Client: The target is a DUF7793 domain-containing protein, possibly just one domain of it: MDADYFENDYARLWIANQILFFEYKENVVLDLEAAQKVVLDRLMIQNEKEYPVLCDVRGIIDSDKAGRDYLAQSGSIMSKAVALLVHPNTSQVMSKFYLEVSKPRVSTRVFTDKNEAVNFLQYFI

The starting antibody Fv, numbered sequentially along each chain, is: VH: EVQLQQSGPELVKPGASVKMSCKASGYTKTYYVMHWVKQKPGQGLEWIGYIDTDDGETKYNEKFKGKATLTSDKSSSTAYMELSSLTSEDSAVYYCARAGKTDYWGQGTLVTVSA VL: DIVMTQSPATLSVTPGDRVSLSCRASQSILLLTHWYRQKSHESPRLLIKYGNILASGIPSRFSGSGSGSDFTLSINSVEPEDVGVYYCQNKATPPYTFGSGTKLEIK

Predicted complex (target, then binder):
Amino acid sequence: MDADYFENDYARLWIANQILFFEYKENVVLDLEAAQKVVLDRLMIQNEKEYPVLCDVRGIIDSDKAGRDYLAQSGSIMSKAVALLVHPNTSQVMSKFYLEVSKPRVSTRVFTDKNEAVNFLQYFI
Amino acid sequence: EVQLQQSGPELVKPGASVKMSCKASGYTKTYYVMHWVKQKPGQGLEWIGYIDTDDGETKYNEKFKGKATLTSDKSSSTAYMELSSLTSEDSAVYYCARAGKTDYWGQGTLVTVSA
Amino acid sequence: DIVMTQSPATLSVTPGDRVSLSCRASQSILLLTHWYRQKSHESPRLLIKYGNILASGIPSRFSGSGSGSDFTLSINSVEPEDVGVYYCQNKATPPYTFGSGTKLEIK
């Protein structure tokens, strides 16, 4: 896929201003199938080039251990850095979950404001 | 369609350096990387590294650090690889390659190191 | 570095045979393996992306399967044009190492 925009059942992905935007759709349950699909489609649109990633997880309503484990292993592959965009009222438990799934390989921060997330990613272009 | 044209064969002496080129033509995305791959005669493929043709960032296989140097020139759509301190172990065909809907490979540059 | 081990080294087949080529990674690389075919005197050609995605322009007789550390390239019904050397490649983390190859021959 050579397009700058891609959409599957779980997420919308596009590249703009040298940042990869990754937005989960509403009411997504993050199981193994969803995690595998979104990581694969991200790698396909990146076309073997690393990007800073803005990962908007506000559409995720539930997850299972298999999905979380897959993202922990693979979610930061081909990323220069990750900004997680969460709801302002996200519980402390959910915040820790999101950091865990992006932790292993690259600089990762959690934001409730998209502009601040984008500003953080600028340092990694 | 994207095409990758590599420079011609090189016959060089041990201890010398050689610089080869890989020119891209046709429709080319602005945000891709160029990989380089070594293949000794009758042997398999070895990944050397890549260069990001947009910002010049490189990543090397540790085995080739100090041996290979990757550069690029955006204005001519050309990527380069220089091999230094050549030995007979460097005699091989060297490919450039990039990803797309299918992959694109150059035709290879034969380097022969002979005393 | 991730070592990619291919077997068998050589496979001699009759046209029409179903064949399977094995590739094992020294550690888990999830689904992240590419497969290539190199015909004599040609550059390699991508067959399979990321374990099981058929590359553009590749016939449907080719398929990929496996995950973790064990991967398989299958050819449903071998054709004479399939002669060549097949390589798997780690695409999970640099260095993006290749396997040693499997040579496919027609009897």

Consultant: Every structure and binding outcome here is a computed prediction, not a measurement.

Client: How does H:K29Y+H:Y50A+L:L32E alter the way the binder recognises the target?

Consultant: Predicted recognition worsens sharply, with no reliable pose. Originally, H:K29 hydrogen-bonds to the backbone of the target's D2, H:Y50 grazes its E50, and L:L32 in CDR-L1 rests against its L43 and I77. Putting a charge against that hydrophobic pair is plausibly costly, though any of the substitutions could contribute.

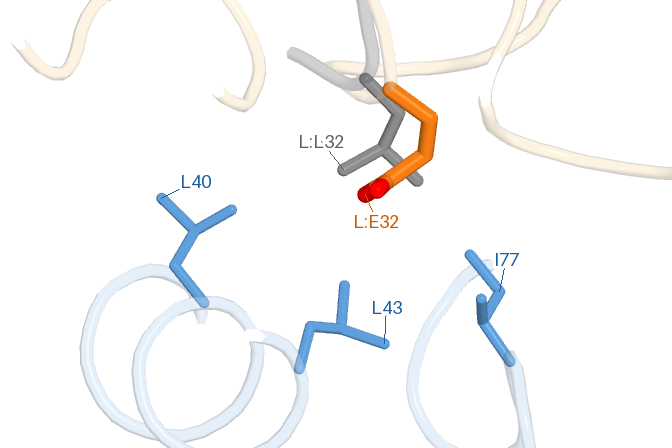
L:L32E beside target L40, L43 and I77, with the old side chain gray, the new one orange and target residues blue. Only one of the repeated predictions is pictured each time, with dashes for its possible hydrogen bonds; the discussion ignores those that don't recur across predictions.

Client: What's the effect of H:Y31S+L:L32M+L:I53V on binding?

Consultant: Positive, as predicted, so this becomes the working design. In CDR-H1, serine trades tyrosine's hydrogen bond to target D4 and packing against K49 and Y51 for a hydrogen bond to K49. L:M32 keeps the hydrophobic contacts with L43 and I77, while L:V53 holds L40 but releases M44. An unfavorable approach between H:E57 and target E50 also disappears. The credit can't be assigned to one substitution.

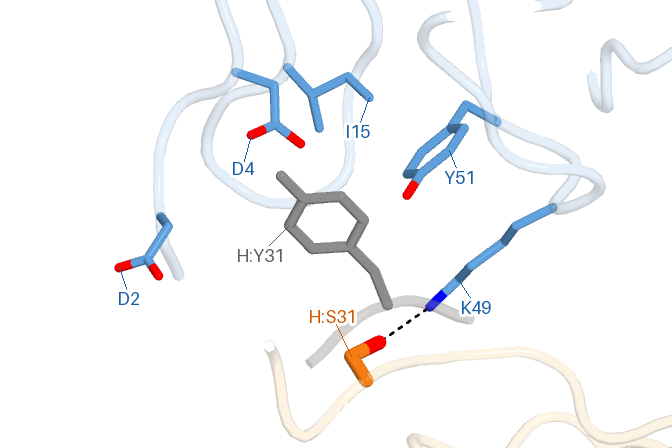
H:Y31S with target D2, D4, I15, K49 and Y51.

Client: Does H:D52W+H:G100S+L:Y50F give the target a stronger partner than the working design?

Consultant: No, a much weaker one is predicted, without a dependable pose. Tryptophan cannot replace the salt bridge from H:D52, in CDR-H2, to target K49. Serine adds a side chain where H:G100 skims N47. Phenylalanine keeps the ring of L:Y50, which lies against the helical L40, L43 and M44, making it chemically the mildest change.

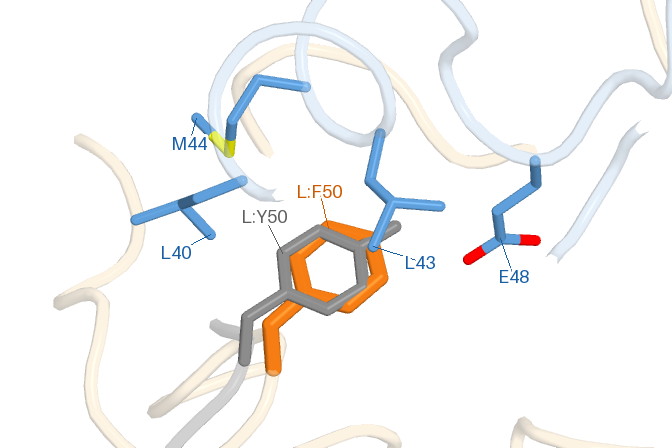
L:Y50F with target L40, L43, M44 and E48.

Client: How does H:K29R+H:S31M+L:V53W alter recognition?

Consultant: It worsens in the prediction. H:K29 has a salt bridge to target D4 in the working design, whereas arginine only brushes D2. H:M31 loses serine's hydrogen bond to K49, and L:W53 moves the packing from L40 to M44. The missing polar bonds may explain the decline.

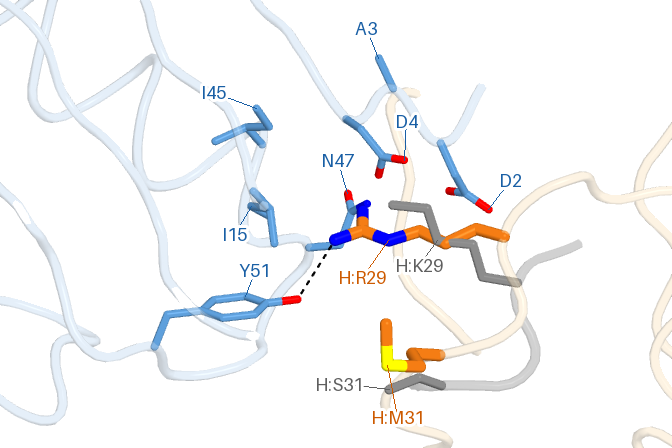
H:K29R+H:S31M with nearby target residues, including D2, D4 and Y51.

Client: What does H:D52E+H:D55S+L:Y50M do to binding?

Consultant: Negative, and strongly so in the model. H:E52 still touches target K49, but its salt bridge switches to K80. H:S55 loses aspartate's faint contact with K80. In CDR-L2, L:M50 reaches only L40, where tyrosine also covers L43 and M44, suggesting that this hydrophobic surface needs a broad ring.

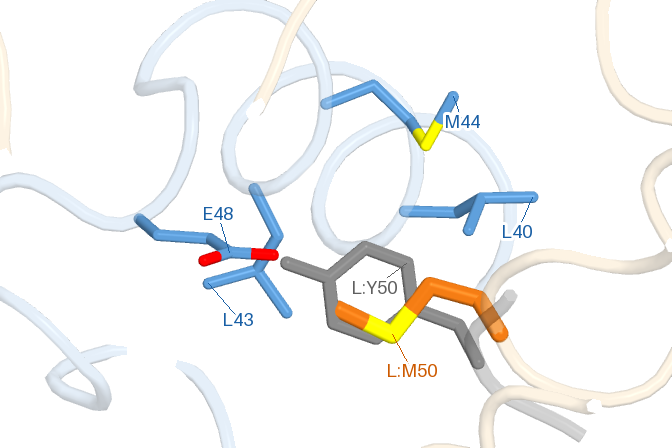
L:Y50M with target L40, L43, M44 and E48.

Client: Does H:V33A+L:L30I+L:Y50V make a stronger partner?

Consultant: No, the prediction is for a far weaker one that lacks a credible pose. Alanine shortens H:V33, which leans on target K49. Isoleucine reshapes L:L30, which meets Q73 and S74. Valine removes the L:Y50 ring, probably leaving the helix poorly covered, although the effects can't be separated.

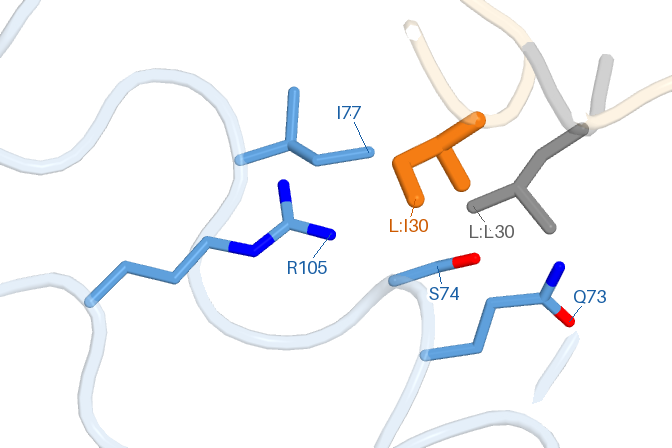
L:L30I with target Q73, S74, I77 and R105.

Client: How does recognition respond to L:L31I+L:Y50F?

Consultant: It is predicted to be essentially unchanged, and the working design stays. L:I31 touches target L43 just as leucine does, and L:F50 retains L40, L43 and M44. The hydroxyl therefore looks dispensable, which points to the heavy-chain substitutions in the earlier mutant containing L:Y50F.

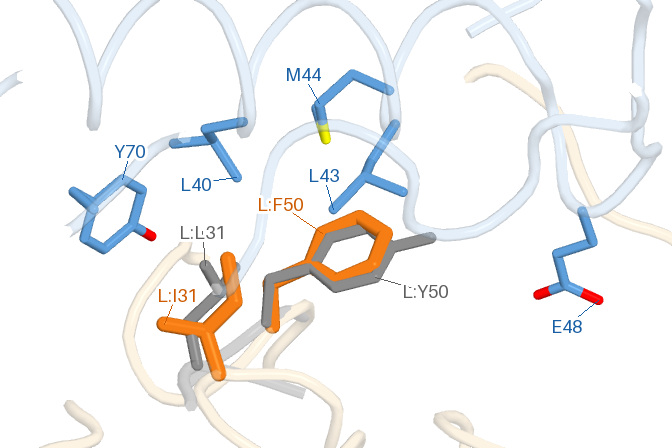
L:L31I+L:Y50F with target L40, L43, M44, E48 and Y70.

Client: What's the effect of H:D54A+H:G100L+L:Y96F?

Consultant: Negative, by a wide predicted margin, and no trustworthy pose emerges. The original residues make only glancing contacts: H:D54 with target Q18 and K49, H:G100 with N47, and L:Y96 with M78. These contacts don't explain the loss, though CDR-H3 may need glycine's small size or flexibility.

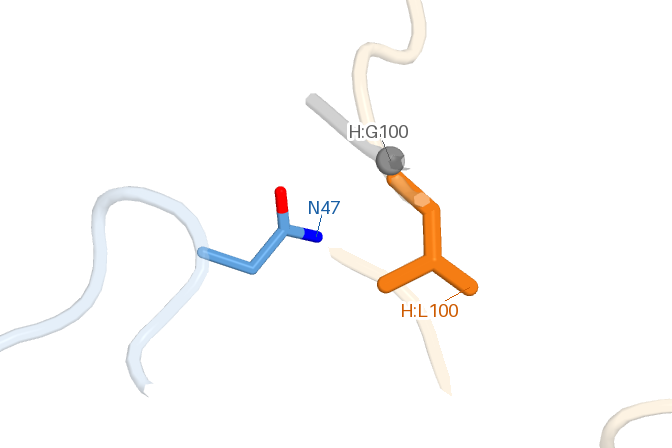
H:G100L beside target N47.

Client: Would H:S31N+H:D52E+H:D54E give the target a stronger partner?

Consultant: No, a roughly equivalent one is expected, so none is kept. H:N31 preserves the hydrogen bond to target K49 and adds packing. H:E52 again touches K49 while pairing with K80, and H:E54 loses its faint contacts. Since H:D52E is tolerated here, the earlier mutant containing it more likely suffers from L:Y50M or H:D55S.

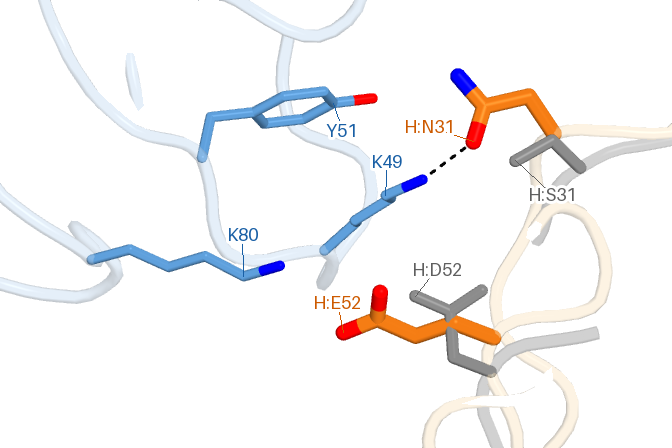
H:S31N+H:D52E with target K49, Y51 and K80.

Client: How does H:S31D+H:G100M+L:V53I change recognition?

Consultant: Modelled recognition worsens, even though H:D31 turns the hydrogen bond with target K49 into a salt bridge. L:I53 keeps L40, and H:M100, like glycine, hardly meets N47. The neighboring H:A99 loses its packing against N47, however, hinting that a side chain at H:100 disturbs the loop.

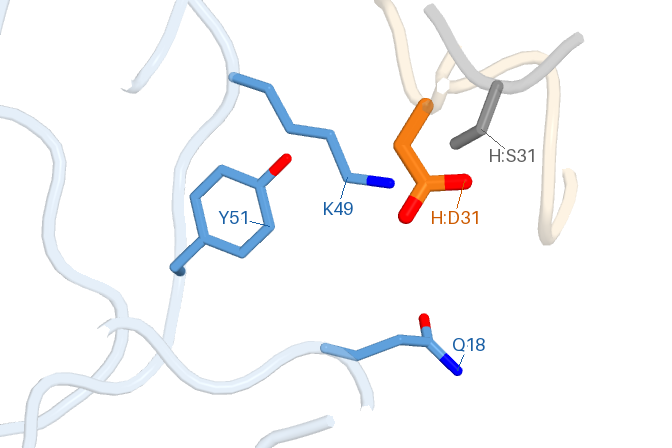
H:S31D with target Q18, K49 and Y51.

Client: How does L:L31F+L:K91M+L:P94R affect binding?

Consultant: Positive, the prediction says, and this mutant becomes the working design. L:F31 extends leucine's contact with target L43 to V39, covering more hydrophobic helix. In CDR-L3, L:R94 forms a salt bridge to E50, where proline has no lasting contact. L:M91 gives up lysine's salt bridge to E48 but still packs there. The gains seem to outweigh that loss, though no substitution is tested alone.

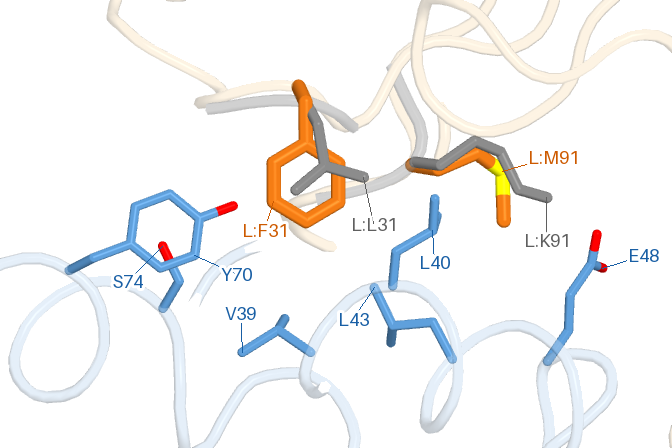
L:L31F+L:K91M with nearby target residues, including V39, L43 and E48.

Client: Is H:A99L+H:G100R+L:Y50R a stronger partner than the working design?

Consultant: No, a far weaker one is computed, in a shifted pose. H:L99 loses alanine's packing against target N47 and only grazes E48. H:R100 hydrogen-bonds to the backbone of Q46 and N47 but brings its positive charge near K49. L:R50 abandons the hydrophobic helix for a salt bridge to E48. CDR-L1 gains some packing, yet H:H35 and L:H34 both lose their hydrogen bonds to E48, which the new contacts apparently cannot offset.

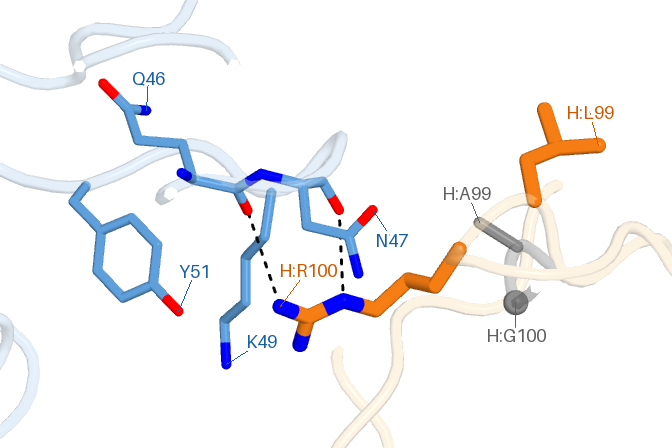
H:A99L+H:G100R with target Q46, N47, K49 and Y51, the old binder superimposed on the new pose.

Client: How does H:G100R+L:V53T+L:Y96K alter recognition?

Consultant: It worsens greatly in the prediction. H:R100 packs against target N47 and pairs with D4, while H:D55 and H:E57 gain salt bridges to K49. But H:S31 loses its hydrogen bond to K49, and H:A99 again loses N47. The more polar L:T53 keeps M44 but drops L40, and L:K96 only skims E48 and M78. Extra salt bridges seem a poor exchange for the original fit.

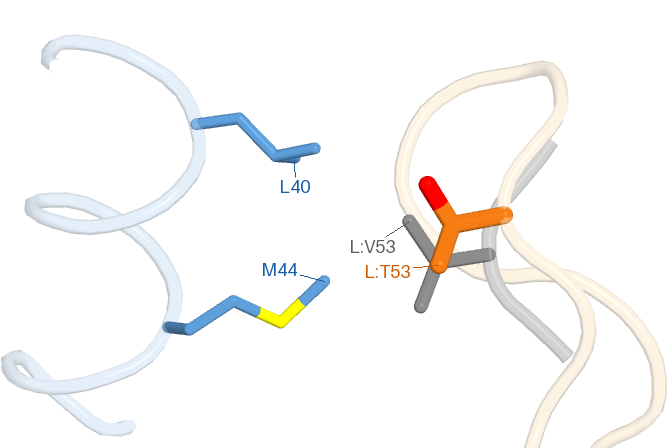
L:V53T with target L40 and M44.

Client: And the effect of H:D55N+L:T33L?

Consultant: Positive, by prediction, so both are carried forward. H:N55 hydrogen-bonds to target Q18, where aspartate has no steady contact; an amide can both donate and accept such bonds, which suits a glutamine partner. H:K101 also gains a backbone hydrogen bond to D2. Neither threonine nor leucine at L:33 consistently touches the target, so any contribution there is probably indirect.

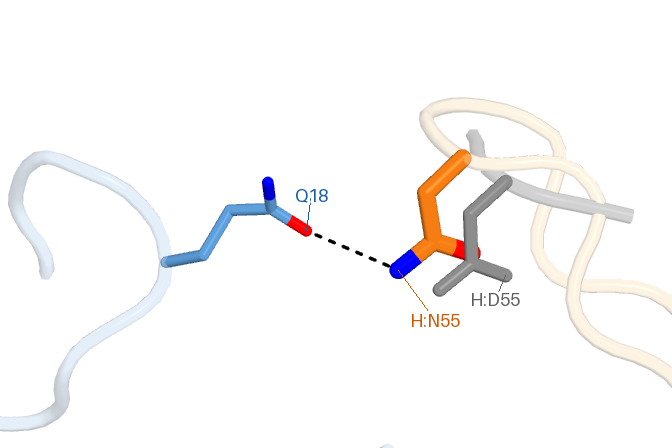
H:D55N beside target Q18.

Client: Which design is best overall?

Consultant: The one carrying H:Y31S+H:D55N+L:L31F+L:L32M+L:T33L+L:I53V+L:K91M+L:P94R. It is predicted to bind far better than the start, with a confidently modelled interface. Its sequence is: VH: EVQLQQSGPELVKPGASVKMSCKASGYTKTSYVMHWVKQKPGQGLEWIGYIDTDNGETKYNEKFKGKATLTSDKSSSTAYMELSSLTSEDSAVYYCARAGKTDYWGQGTLVTVSA VL: DIVMTQSPATLSVTPGDRVSLSCRASQSILFMLHWYRQKSHESPRLLIKYGNVLASGIPSRFSGSGSGSDFTLSINSVEPEDVGVYYCQNMATRPYTFGSGTKLEIK

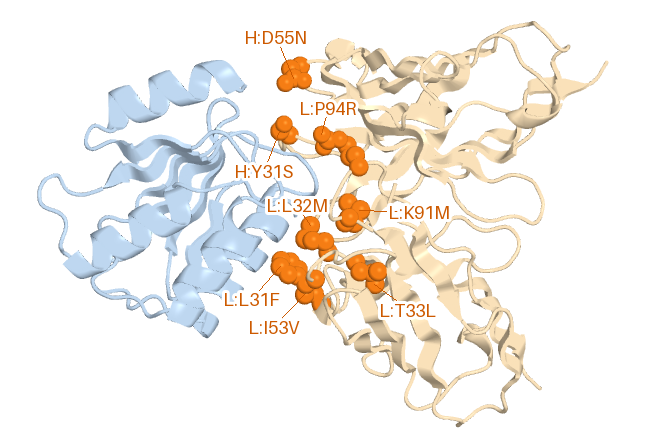
The final complex, with the target pale blue, the binder pale orange and side chains that differ from the start as orange spheres.

Client: What does this target want from a binder?

Consultant: The predictions favor hydrophobic cover for the target's V39, L40, L43, M44 and I77: an aromatic ring at L:50, phenylalanine at L:31, methionine at L:32 and a compact valine at L:53.

On the target's loops, they favor matched polar partners. E48 takes hydrogen bonds from H:H35 and L:H34. K49 is met by a small hydrogen-bonding residue at H:31, valine at H:33 and acids at H:52 and H:54. Around these, H:E57 pairs with K80, L:R94 with E50, H:R98 with D2 and H:N55 with Q18.

They argue for keeping H:A99 and H:G100 small beside N47, since every mutant replacing that glycine fares worse, albeit always alongside other substitutions. They also argue against removing the ring at L:50, placing charges on the hydrophobic patch, or adding salt bridges at the expense of the fit around N47, E48 and K49.